# A helical minibinder against a LysR-family regulator

The starting design was a 79-residue minibinder that laid its first helix across a LysR-family helix-turn-helix regulatory protein from Alphaproteobacteria. All structures described here were modelled, and the binding outcomes are predictions drawn from them, not measurements.

Target sequence: MLVRHLSYFVALAREQHFARAANACAISQPTLSAAIARLESDLSTPLVRRGRRFEGLTPEGERLLEWARGVVADYERLCGDLQGMRGRV

Starting binder sequence: SISEEDREELLDGLYFMFMYQLAGDLTKDEFAKEFKEYLADVFGGDEEKAKEFVQEQVEVAKKHGDWEEMKEVLEKILQ

Backbone model:
């Protein structure tokens, strides 16, 4: 399970549309599809409701979203801290 | 021709159903059948227009380097 897959999932939940989420992450739509499918495989549970199009998250997906937002935010904070350390002269 | 809204819904459905297939909830044949039914609904049975839409997605996948991932499912839809 990768932090970038969690960030793609967070973006999908926010945008509620595959095309907008992929664009927000600067990735292709097939890449977004594969990332979400990988998360569902890693966790052995559906995270998005099944249908002809995106219609929301499962209860399991909502639980993951709460956690994933925290993980992505912490990761981004760490990356910023490390870049700030490189910028110190 | 179809509305821009209908086009966007088809694209969202394509990649949503592709995710479903990759997760193992549909076979590639089941995906092709389900998406063909969706195309028929949207295009009112105009097979030529539906095929044009799918061919455009083939070209998009080739341009973005996604063709190898998408090839088998898009070809099954075009059959």
């Amino acid at each position: 399970m990768l932090v970038r897959h969690l960030s793609y999932f967070v973006a999908l939940a926010r945008e509620q549309h595959f095309a907008r989420a992929a664009n927000a992450c600067a990735i292709s739509q097939p890449t977004l599809s594969a990332a979400i499918a990988r998360l569902e495989s890693d966790l052995s549970t559906p995270l998005v409701r099944r249908g002809r199009r995106f219609e929301g998250l499962t209860p399991e997906g909502e639980r993951l979203l709460e956690w994933a937002r925290g993980v992505v935010a912490d990761y981004e904070r760490l990356c910023g801290d490390l870049q700030g350390m490189r910028g110190r002269v | 021709s179809i509305s821009e809204e209908d086009r966007e819904e088809l694209l969202d459905g394509l990649y949503f159903m592709f995710m479903y297939q990759l997760a193992g909830d549909l076979t590639k044949d089941e995906f092709a059948k389900e998406f063909k039914e969706y195309l028929a609904d949207v295009f009112g049975g105009d097979e030529e227009k539906a095929k044009e839409f799918v061919q455009e997605q083939v070209e998009v996948a080739k341009k973005h380097g996604d063709w190898e991932e998408m090839k088998e499912v898009l070809e099954k839809i075009l059959q």

On binder helix 1, D12 hydrogen-bonded to the backbone of target F18, while F16 lay between that residue and the target loop running from V48 to F54. Binder Y15 rested on target Q29 and P30, and binder M19 on target F18, S33, I36, A37 and V48. From helix 2, binder Y38 and D41 met target R52, and from helix 4, binder D66 and M70 covered target P30.

## The ends and middle of helix 1

In trial 1, the E8D and Y20M variant gained a great deal of predicted binding strength over the start. Binder E8 had only grazed target H17, whereas the shorter D8 packed against it, hydrogen-bonded to it and formed a salt bridge with target R20. Binder M20 lay against target R50 as the tyrosine had, and binder D12 gained a salt bridge to target R53. The contacts pointed toward position 8, although the trial did not separate the swaps. Both were carried forward in the current lead.

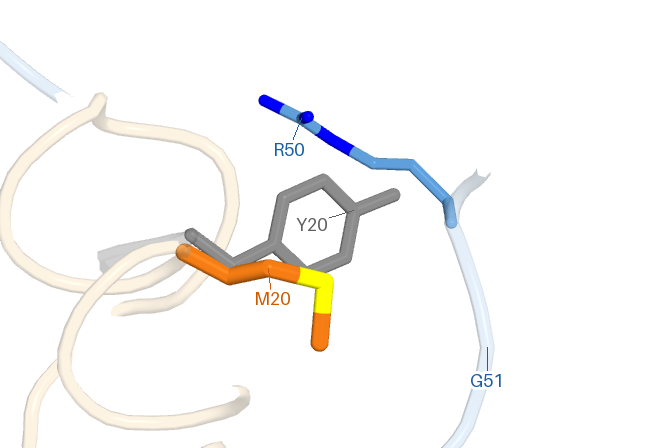
Y20M beside target R50 and G51, with the old side chain in gray, the new one in orange and target residues in blue. These views use one predicted model apiece and draw its polar contacts as dashes; the text follows the consensus of the predictions, so the two can differ.

In trial 2, D8H within the binding region strongly disfavored predicted binding. The histidine made no steady target contact, giving up the hydrogen bonds to target H17 and the salt bridge to R20. A short carboxylate probably suited this polar, positively charged spot better than a largely neutral ring. D8 stayed.

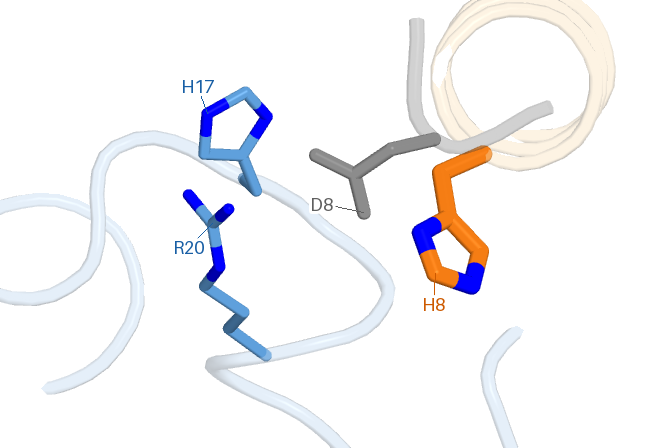
D8H beside target H17 and R20.

Applied to the current lead in trial 3, Y15G favored binding in the model. The ring's packing against target F18, Q29 and P30 disappeared, while the backbone hydrogen bond to target S33 survived. Binder F16 exchanged contact with target F54 for R49. Removing bulk may have let the helix settle more comfortably, though the contacts alone did not explain the gain. G15 joined the current lead.

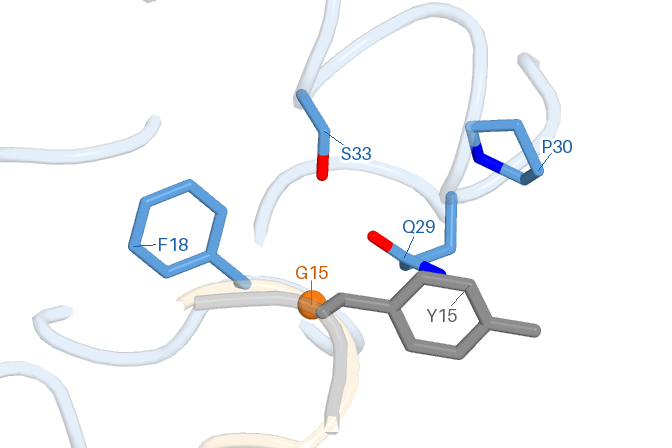
Y15G with target F18, Q29, P30 and S33.

## Facing the target's R52 to F54 segment

For trial 4, calculations indicated that L11H with D12E disfavored complex formation. Binder position 11 remained at the fringe of the interface. E12 kept the hydrogen bonds to the backbone of target F18 and F54 but lost the salt bridge to target R53. The longer acid may have placed its charge less well, although the histidine could have shared the blame. Neither swap was kept.

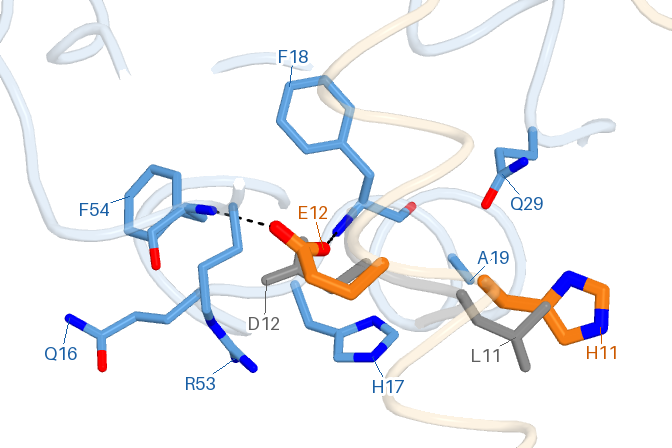
D12E and L11H with target H17, F18, A19, Q29, R53 and F54.

In trial 5, F16W appeared to leave predicted affinity far lower. The tryptophan reached target F54 but lost V48 and R49, and binder D8 lost its salt bridge to target R20 and a hydrogen bond to H17. The larger ring plausibly crowded the site and shifted the helix. The swap was dropped.

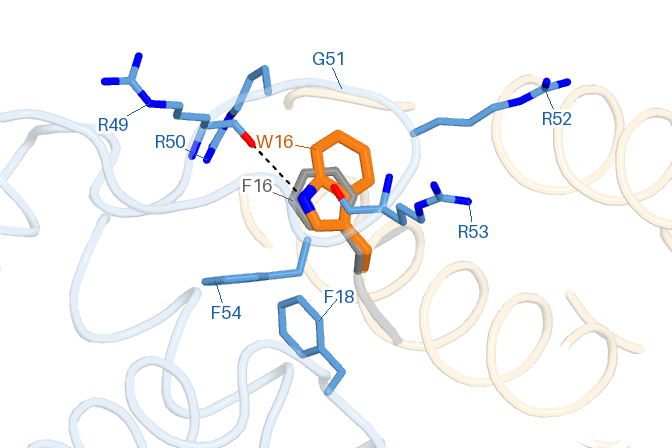
F16W against target F18 and R49 through F54.

The G13W and D41R variant of trial 6 lost modelled binding strength against the current lead. Where glycine had hardly reached the target, W13 packed against R53 and hydrogen-bonded to the backbone of R52. However, the charge reversal at binder position 41 removed a salt bridge to target R52, and binder D12 lost its polar links to target R53 and F54. These losses seemingly outweighed the added contact, and both swaps were set aside.

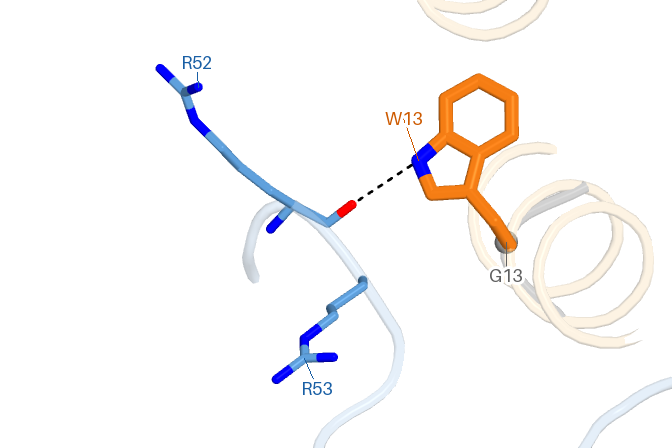
G13W beside target R52 and R53.

## Around the early turns of helix 1

In trial 7, D8T and L14F in the binding helix disfavored predicted binding. T8 still packed against target H17 and kept the backbone hydrogen bond, but lacked aspartate's side-chain hydrogen bond and its salt bridge to target R20. Binder F14, like the leucine, only brushed target Q29. The missing charge was thus the likelier cause, and the current lead stood.

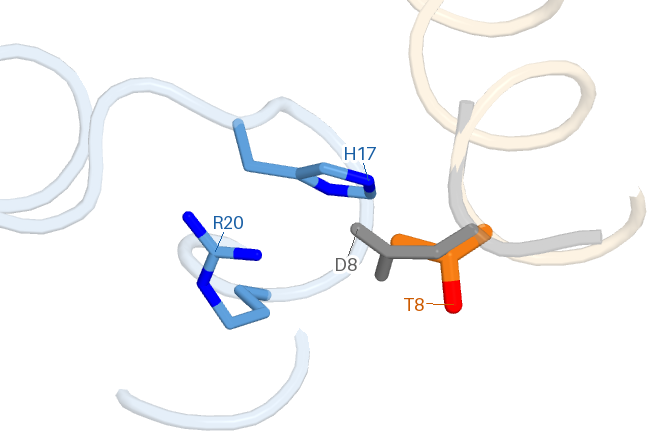
D8T beside target H17 and R20.

Applied to the current lead in trial 8, E9Y strongly disfavored computed binding. Binder E9 had lain against target R53, which the tyrosine scarcely reached. Nearby, binder D12 lost its salt bridge to R53 and its bond to the backbone of target F54, and binder D8 lost a hydrogen bond to target H17. The glutamate, which was retained, may have helped hold the arginine in place.

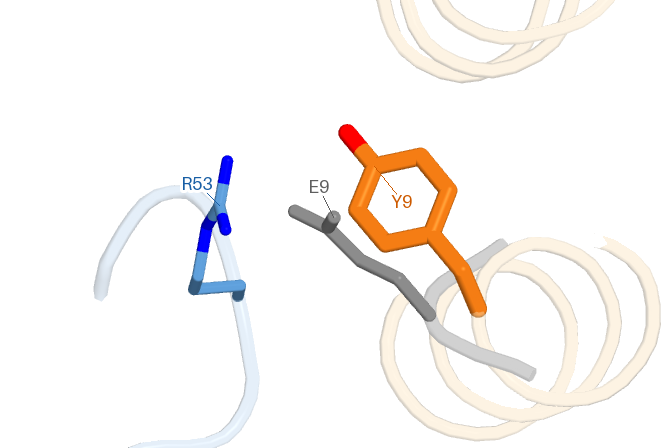
E9Y beside target R53.

Calculations for trial 9 indicated that D12N strongly disfavored complex formation. Asparagine preserved the contact with target H17 and the hydrogen bond to the backbone of target F18, but let go of R53 and F54. Because the two side chains are almost the same size, this single swap suggested that the carboxylate itself mattered, both as a charge and as a hydrogen-bond acceptor. D12 stayed.

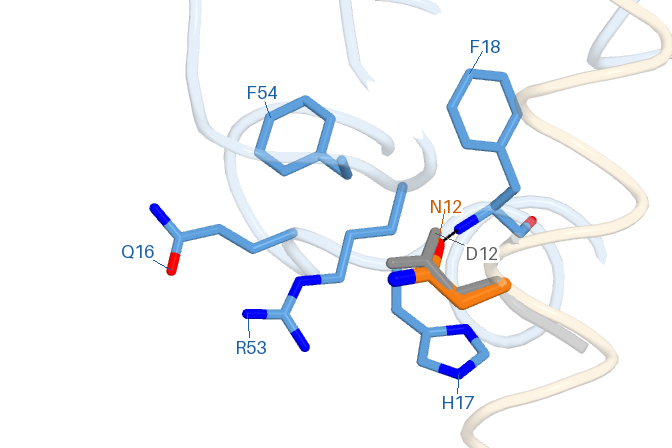
D12N among target Q16, H17, F18, R53 and F54.

In trial 10, L11Y with D41Q seemed to leave expected affinity much lower. Binder Y11 skimmed target H17 and A19 as the leucine had. Q41 replaced the salt bridge to target R52 with a hydrogen bond, while binder E37 took up a salt bridge to that arginine. Such modest changes did not readily explain so large a drop. Neither swap was carried forward.

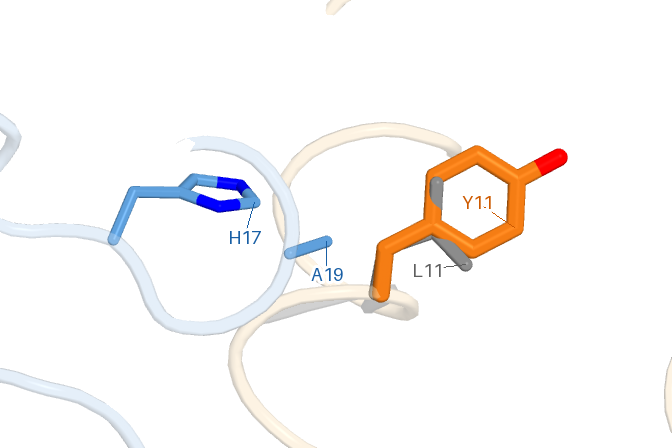
L11Y near target H17 and A19.

The D12L and F16W variant of trial 11 lost a great deal of predicted strength against the current lead. It could not be placed reliably on the target, so its contacts were unknown. Leucine cannot supply the side-chain hydrogen bonds or salt bridge of binder D12, and F16W had already fared badly alone, so both probably contributed. The pair was discarded.

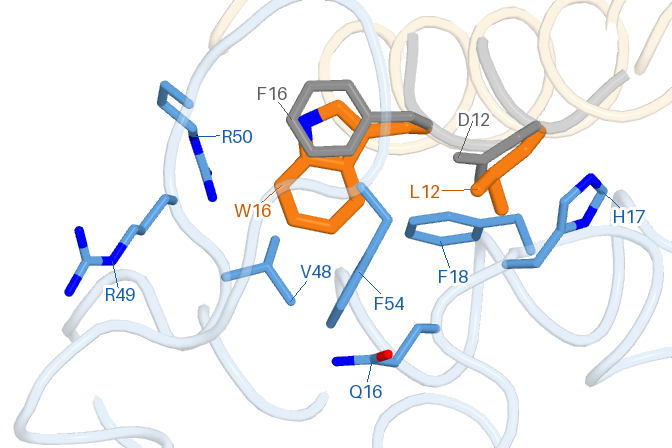
F16W and D12L laid onto the earlier design's pose, with target H17, F18, V48, R49, R50 and F54.

In trial 12, D8E and Y38F at the interface disfavored binding in the model. Binder E8 still hydrogen-bonded to target H17 but no longer packed against it or paired with target R20. Binder F38 rested on target R52 just as the tyrosine had. Taken with trial 1, this suggested that length mattered as well as charge at position 8, although both comparisons included a second swap. The current lead was unchanged.

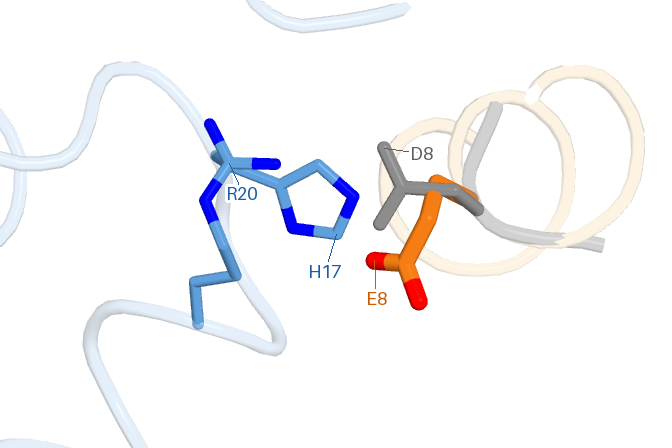
D8E beside target H17 and R20.

## The nonpolar center and its charged border

Applied to the current lead in trial 13, F16L with M17F favored predicted binding. Binder L16 kept contact with target F18, G51 and R53 while giving up V48, R49, R50 and R52. Binder F17 took over the methionine's contact with target R52. Leucine may have fitted a tight site more easily, and an aromatic ring can lie favorably against arginine. Binder D25 also ceased to sit near the like-charged target E40. Neither swap could be credited alone, and both entered the current lead.

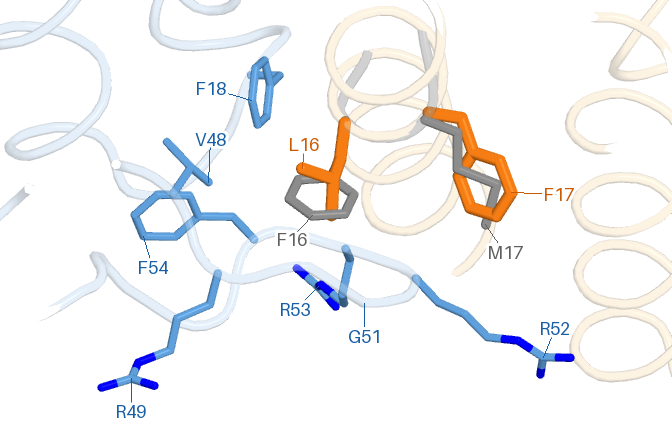
F16L and M17F with target F18, V48, R49 and G51 through F54.

For trial 14, calculations indicated that M19L with Y38K disfavored complex formation. Binder L19 held target F18, I36, A37 and V48 but missed S33 and R50, which the longer methionine had reached. Binder K38 hydrogen-bonded to the backbone of target R52, yet put a positive charge beside that arginine where a ring had packed. Shorter reach, repulsion or both could have been responsible, and the swaps were dropped.

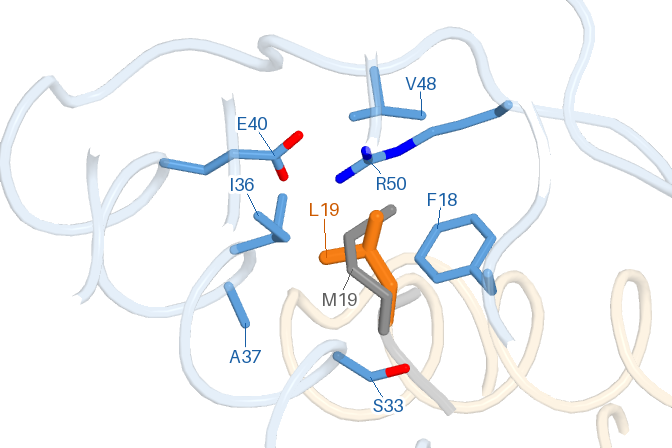
M19L among target F18, S33, I36, A37, E40, V48 and R50.

In trial 15, D12K appeared to leave computed affinity far lower. No dependable bound arrangement emerged. The aspartate had bonded to the backbone of target F18 and F54 and paired with R53, whereas lysine's charged amine cannot accept hydrogen bonds and would presumably repel the arginine. D12 was retained.

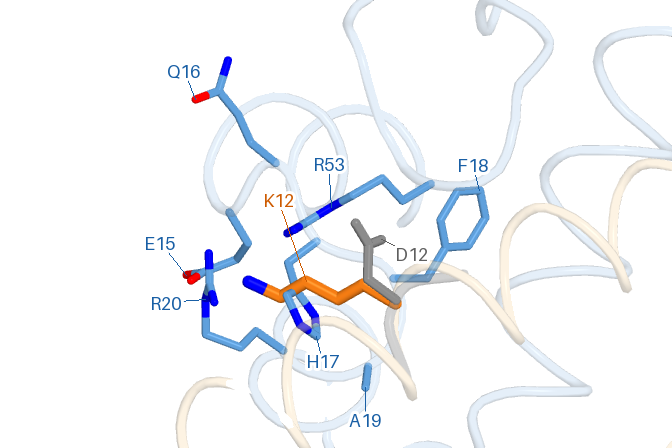
D12K laid onto the earlier design's pose, with target E15 through R20 and R53.

In trial 16, the E9Y variant, now also carrying L16 and F17, lost predicted strength against the current lead. This time the tyrosine packed against target R53 as the glutamate had, and the penalty was smaller than in trial 8. The contacts offered no clear cause, but losing a negative charge near the arginine would fit both results. E9 stayed.

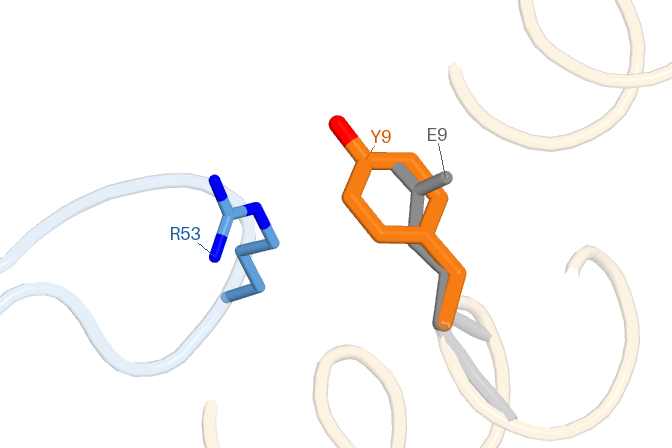
E9Y with target R53.

## The interface as a whole

The best design in the series was that of trial 13, carrying E8D, Y15G, F16L, M17F and Y20M. It ranked far above the start in predicted binding, and its interface was modelled with confidence.

Final binder sequence: SISEEDRDELLDGLGLFFMMQLAGDLTKDEFAKEFKEYLADVFGGDEEKAKEFVQEQVEVAKKHGDWEEMKEVLEKILQ

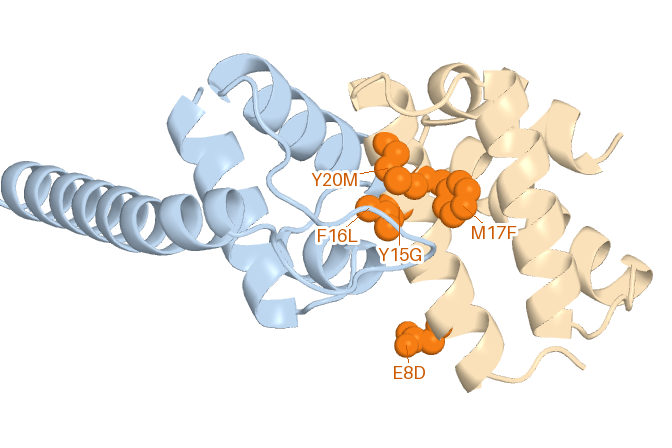
The whole final complex, with the target in pale blue, the binder in pale orange and the side chains that differ from the start as orange spheres.

The predictions favored an acidic stretch early in binder helix 1: D8 against target H17 and R20, E9 beside target R53, and D12 linking R53 with the backbone of target F18 and F54. At binder positions 8 and 12 they preferred the short aspartate, since even variants with glutamate ranked lower.

Farther along the binder, they favored glycine over tyrosine at 15, leucine at 16 together with phenylalanine at 17, and a long, flexible methionine at 19 over the target's nonpolar patch. The best design also set M20 against target R50, and aromatic Y38 and acidic D41 against target R52. Apart from G15, these choices rested on paired swaps and were less certain.

The models argued against removing or reversing the binder's negative charges near the target's arginines, placing tryptophan at binder position 16, and adding bulky contacts at the expense of the polar bonds made by D8 and D12.